Nanobody variants against a GyrI-like small molecule binding domain-containing protein

Target sequence: MELPLRRVERTETPVMFVAAKDGSDEIGPAWDHLETLLGSLRKRRFLGVFDDSGIYRCCVQIRAGDHPDQLGLQSGVVPGGQYLSATVRGPQPAAYALLTPTFEQLRRSGDRDDTRPSIEYYRRHDRIDLLMPILELIRHGGPETRHPPAAGVRSRDLRDESVPGAG

Starting nanobody sequence: QVQLVESGGGVVQPGRSLRLSCAASGFPFIMAVIGWYRQAPGKQRELVASILKLFDRTNYADSVKGRFTISRDNSKNTMYLQMNSLKPEDTAVYYCAKLEPRGFESEWYWGQGTQVTVSS

Predicted starting complex, target first:
């Protein structure tokens, strides 16, 4: 079944992460490795971040006092800008089964910006926000391609040294 | 490769307890939903209990709330189902199952099952 879609604007999000080969059984161990390096999951925001590179990044949002280098984690930036979003809800495990078909819906429903990654935002035990980056849209005239999204160019290369603030 | 191995089933009298174990190689506790399902003869497979570490959440079928407890041991990659006050209607094959939130792994991985029989 198709979910309601909405356009959202995100601010740039600094992250630290463990990378894995996308579409593989390496992703689960990468999440566990991230937990080991963090030591605690308390008050953390987790994101799965992926694009056409074949890399899936198991991310946690950086908060004040985090030192990724000292934790042995890579760091990067999830770009801001316009996204098309769907929210997957419900008691687990049913919500997880909906992620792939919902991203297929998102891909059919908007003009994907292939210079920025897609996001699985694990908000709550019963809520996952799925976000696909889109080219900037004009509300009354359709998408306008004259304004590249501010952070989309940088998202293809999450680096050990993130560059903040690309507006 | 994900492998799930259930153990701890058996034949018990009503009112007694059993503890099921699910040992898993290679499954991540943090992002996976791991659960116990059961299937009685002539019935559809139903969720009994599930656990998600990410938000420290468990979920139970109404028929087992207050009697069954799911738990995990991260150091052993093992999930447990403590079943107290067993009833004849709890008789079923119990399956450990895993669902991961990414990629071509959108299908459930199932163990082979362990029989629980509560004899009157």

The site spans helical target residues W31, D32, E35 and Y96, a loop carrying Q92 and P93, and the stretch from E120 to H125. At the start, the binder's CDR1 lies against W31 and Y96, CDR2 covers R123 to H125, and CDR3 reaches the acidic D22 and E120. Numbering is sequential along each chain, without an antibody scheme. All structures and binding effects here are computed estimates that experiments would have to confirm. Each mutant is compared with its parent, the best design so far.

The predicted effect of I30->T in CDR1 is unfavorable. The isoleucine rests against target W31, E35 and L41, with a backbone hydrogen bond to D32. The mutant cannot be placed reliably, so we can only infer that the smaller, polar threonine covers this patch poorly.

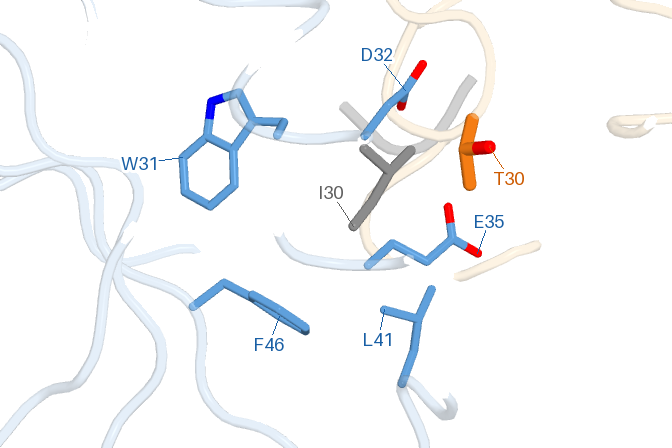
I30->T is overlaid on the parent's pose near target W31, D32 and E35, with the old side chain gray, the new one orange and target residues blue. Here and below, any dashes link polar atoms that lie close in one sampled model; the description keeps to bonds found in a majority of the models.

R57->N in CDR2 is a predicted improvement on the parent. Both side chains touch and hydrogen bond to target H125, so the local contacts do not explain the gain. Farther away, CDR3 shifts, and binder F104 picks up target F103 and E120. N57 is carried forward.

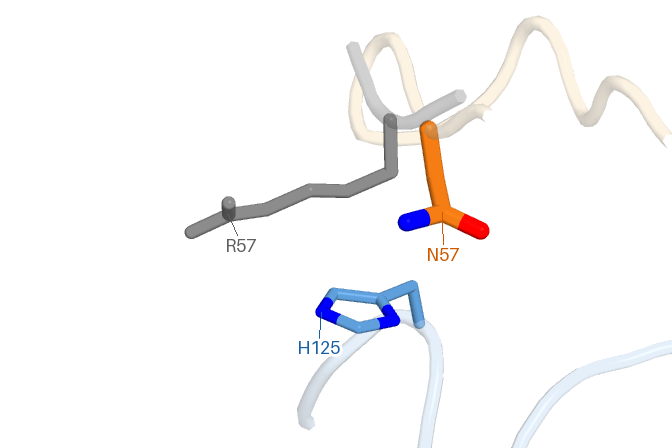
R57->N is shown beside target H125.

The CDR3 mutant F104->G performs better than the parent in the model. Glycine gives up the ring's contacts with target F50, T100 and F103 and a backbone hydrogen bond to T100, but keeps the one to E120. Binder S106 now meets target L99, suggesting that a less bulky, more flexible loop settles more easily. G104 is kept.

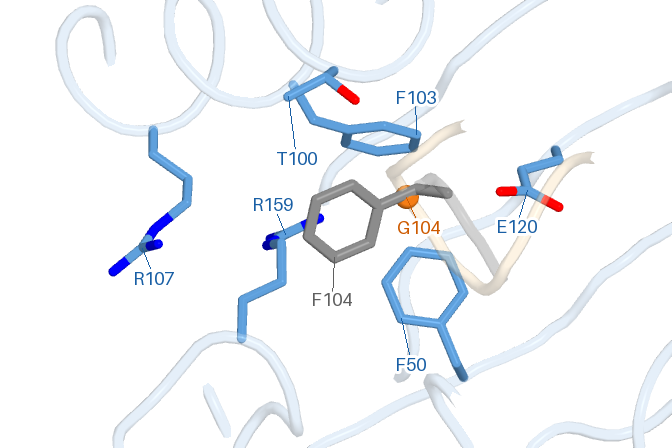
F104->G is shown with target F50, T100, F103 and E120.

If R102->Y is introduced into CDR3, binding is expected to weaken greatly. In the parent, the arginine runs along target G23, S24 and D25 and hydrogen bonds to the G23 backbone. The mutant has no dependable pose, but a flexible, positive side chain plausibly suits this acidic loop better than a neutral ring.

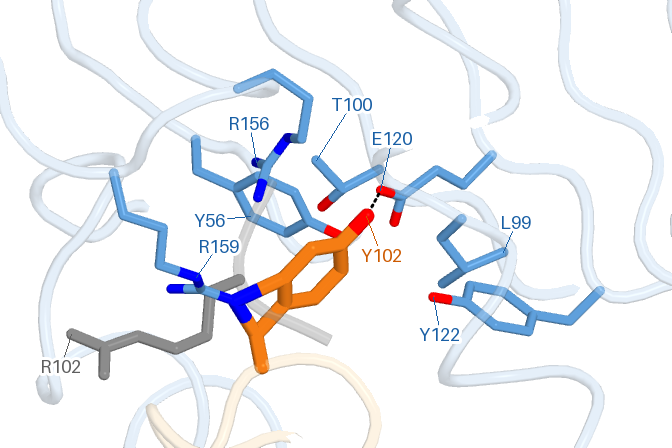
R102->Y is shown with target Y56, L99, T100, E120 and Y122.

With F29->S in CDR1, predicted binding improves. The phenylalanine only grazes target D32, whereas serine sits against G28, probably because a small side chain can approach the helix more closely. Elsewhere, binder L52 gains target Y96, and binder R102 trades a backbone hydrogen bond with G23 for a salt bridge with D25. This mutant becomes the parent.

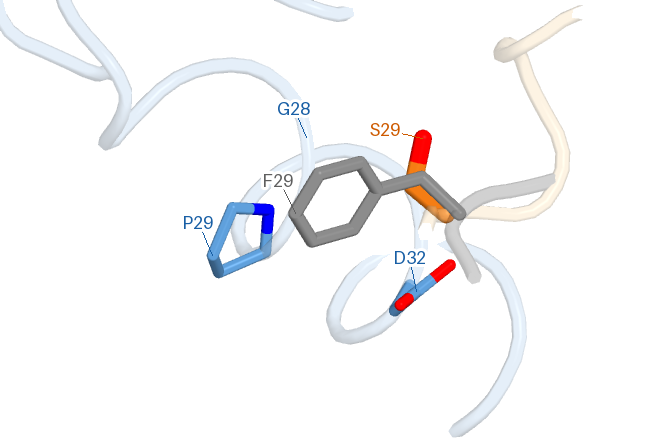
F29->S is shown beside target G28, P29 and D32.

Upon S106->Y in CDR3, the complex is predicted to form less readily. Serine touches target L99 and hydrogen bonds to the Y96 backbone. Tyrosine lies against both and bonds to Y122 instead, while binder L52 loses target Q92 and Y96. Accommodating the ring may displace other parts of the binder.

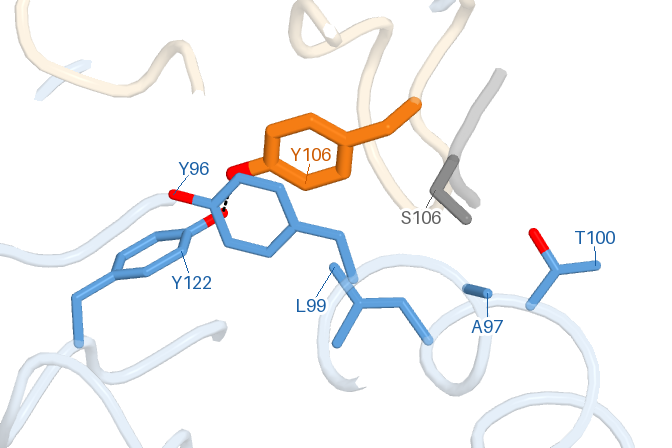
S106->Y is shown with target Y96, L99 and Y122.

For L54->V in CDR2 together with E100->L in CDR3, the computed effect is neutral. Valine keeps the contact with target F46, and the new leucine rests on G28, which glutamate only brushed. Binder M31 and F55 also reach F46, but binder N59 loses its hydrogen bond to Q92. The changes may be individually harmless or may cancel, and neither is kept.

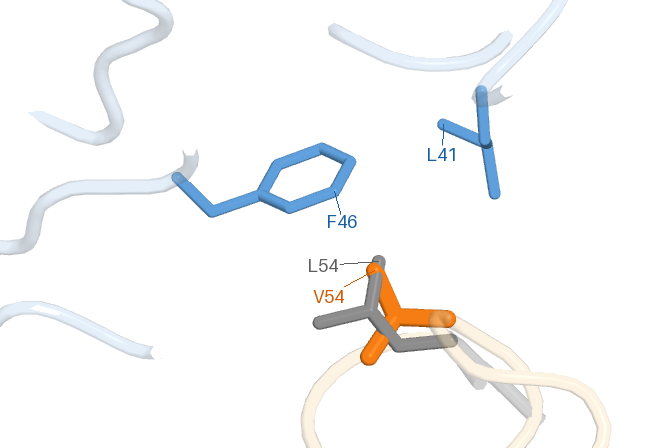
L54->V is shown beside target L41 and F46.

F55->Q in CDR2 with S106->N in CDR3 is a large predicted regression. The phenylalanine spans target Y122 to H125, while glutamine offers only a hydrogen bond to the H125 backbone. Asparagine loses the serine's hold on target Y96, L99 and T100 and finds no stable replacement. This pair alone cannot apportion the damage.

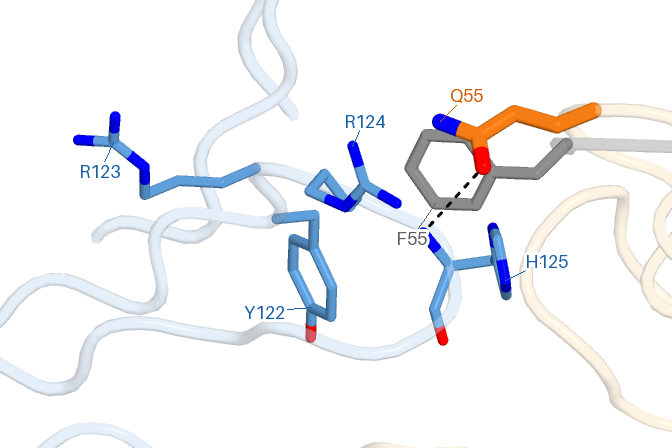
F55->Q, from the double mutant, is shown with target Y122, R123, R124 and H125.

The CDR2 mutant L52->T performs worse than the parent in the model. Leucine bridges target Q92, Y96 and H125, whereas threonine hardly reaches Q92. It appears too short and polar to fill that space.

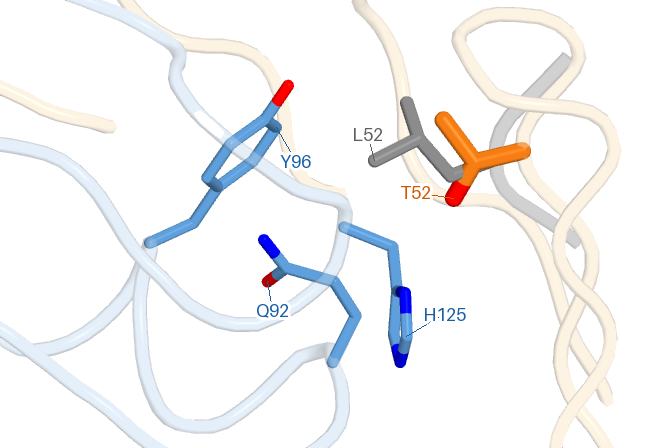
L52->T is shown among target Q92, Y96 and H125.

If F55->Q is introduced alone, binding is expected to weaken. Glutamine retains target R124 and H125 and bonds to the H125 backbone, but loses Y122 and R123, suggesting that the ring's broad coverage matters more. The loss is smaller than in the double mutant, so S106->N probably added harm there.

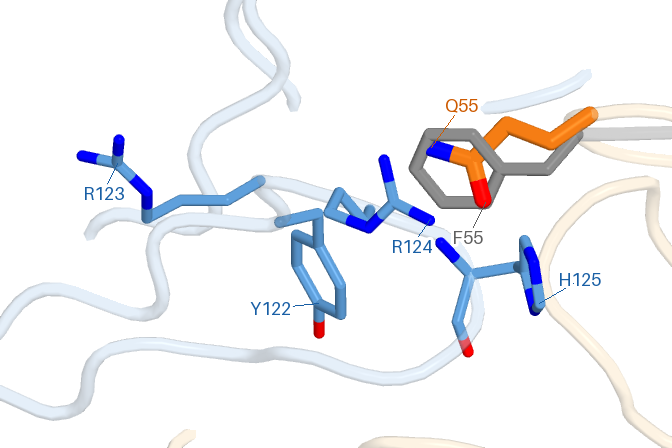
F55->Q alone is shown with target Y122, R123, R124 and H125.

With P101->F in CDR3, predicted binding deteriorates sharply. Phenylalanine still touches target Y96 and L99 and exchanges Y122 for E120, but binder S106 loses its grip on Y96 and L99. Proline's compact, constrained ring may set the loop shape that those contacts need.

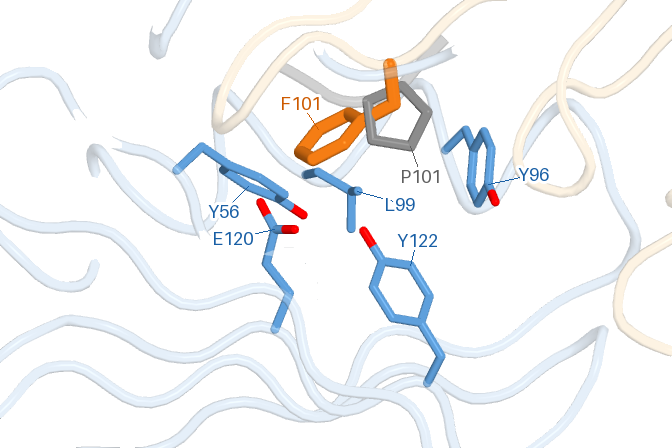
P101->F is shown with target Y96, L99, E120 and Y122.

Upon G103->W in CDR3, the complex is predicted to form far less readily. Glycine lies lightly among target D22, I27, F50, Y56 and E120. Tryptophan makes no lasting contact, presumably because it cannot fit there. Binder Y37 also loses target P93, and binder L52 loses Q92 and Y96.

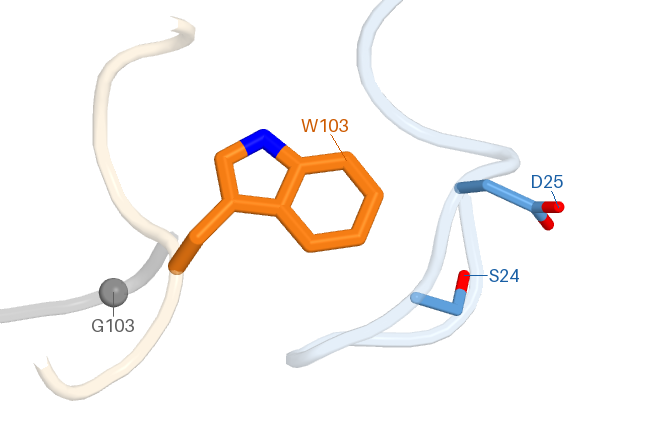
G103->W is shown near target S24 and D25, with the parent overlaid on the mutant's pose.

The predicted effect of G103->V is unfavorable. Unlike glycine, valine presses against target F50, L99, F103 and E120, with a backbone hydrogen bond to E120. Yet binder Y37 and L52 lose the same contacts as with tryptophan, which suggests that even modest bulk here shifts the binder.

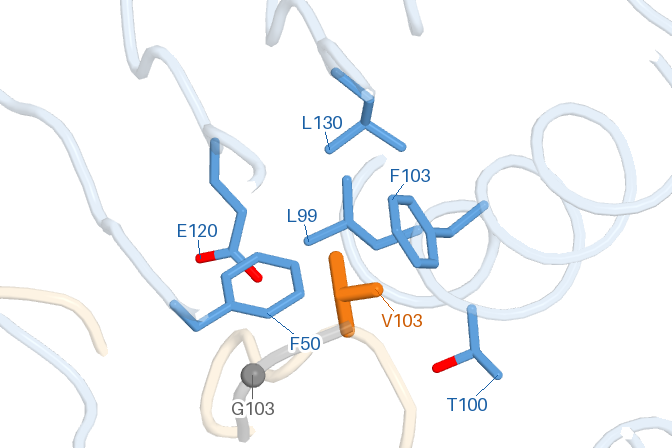
G103->V is shown with target F50, L99, F103 and E120, with the parent overlaid on the mutant's pose.

P28->I in CDR1 with E105->Y in CDR3 is a predicted improvement. Isoleucine skims target D32 where proline had no stable contact, and neighboring binder F27 now lies on target G28, P29 and D32. Tyrosine settles on target T100, replacing a loosely engaged glutamate near the like-charged E120. Either a freer CDR1 backbone or the removal of that charge could help, but neither change is tested alone. Both are kept.

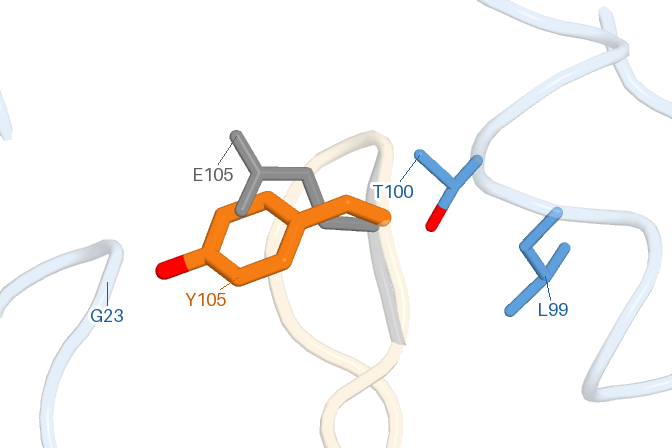
E105->Y is shown with target G23, L99 and T100.

The CDR3 mutant G104->R performs worse than the parent in the model. Arginine gains a salt bridge with target D22 and contacts with F50, T100 and F103, but the backbone hydrogen bond to E120 goes, as do binder S29's bonds to G28 and D32. As with phenylalanine here, filling the space seems to cost more than it returns.

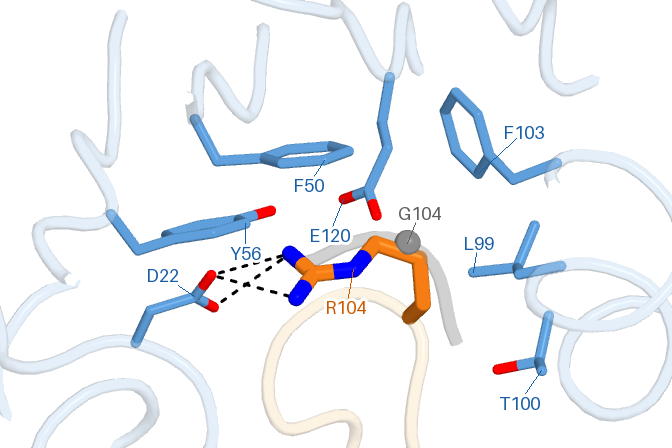
G104->R is shown with target D22, F50, T100, F103 and E120.

The best design overall carries P28->I, F29->S, R57->N, F104->G and E105->Y. It is predicted to bind far better than the start, and its interface is modelled with confidence.

Final sequence: QVQLVESGGGVVQPGRSLRLSCAASGFISIMAVIGWYRQAPGKQRELVASILKLFDNTNYADSVKGRFTISRDNSKNTMYLQMNSLKPEDTAVYYCAKLEPRGGYSEWYWGQGTQVTVSS

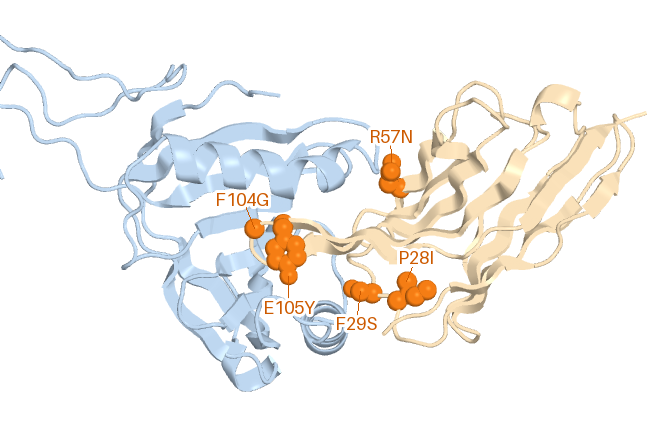
The final complex is shown with the target pale blue, the binder pale orange and the side chains that differ from the start as orange spheres.

Against the target helix from G28 to E35, the predictions favor a small polar residue at binder position 29 and a hydrophobic one at 30. In CDR2 they favor leucine at 52 to bridge target Q92, Y96 and H125, an aromatic ring at 55 to cover Y122 to H125, and asparagine over arginine at 57. In CDR3 they favor proline at 101, arginine at 102 beside the acidic target loop, glycines at 103 and 104, and a small serine at 106 bonding to the target Y96 backbone. Binder I28 and Y105 are supported only as a pair. The changes to avoid, on these predictions, are polar replacements at 30, 52 and 55, a ring in place of R102, and added bulk at 101, 103, 104 or 106, even when the larger side chain makes new contacts of its own.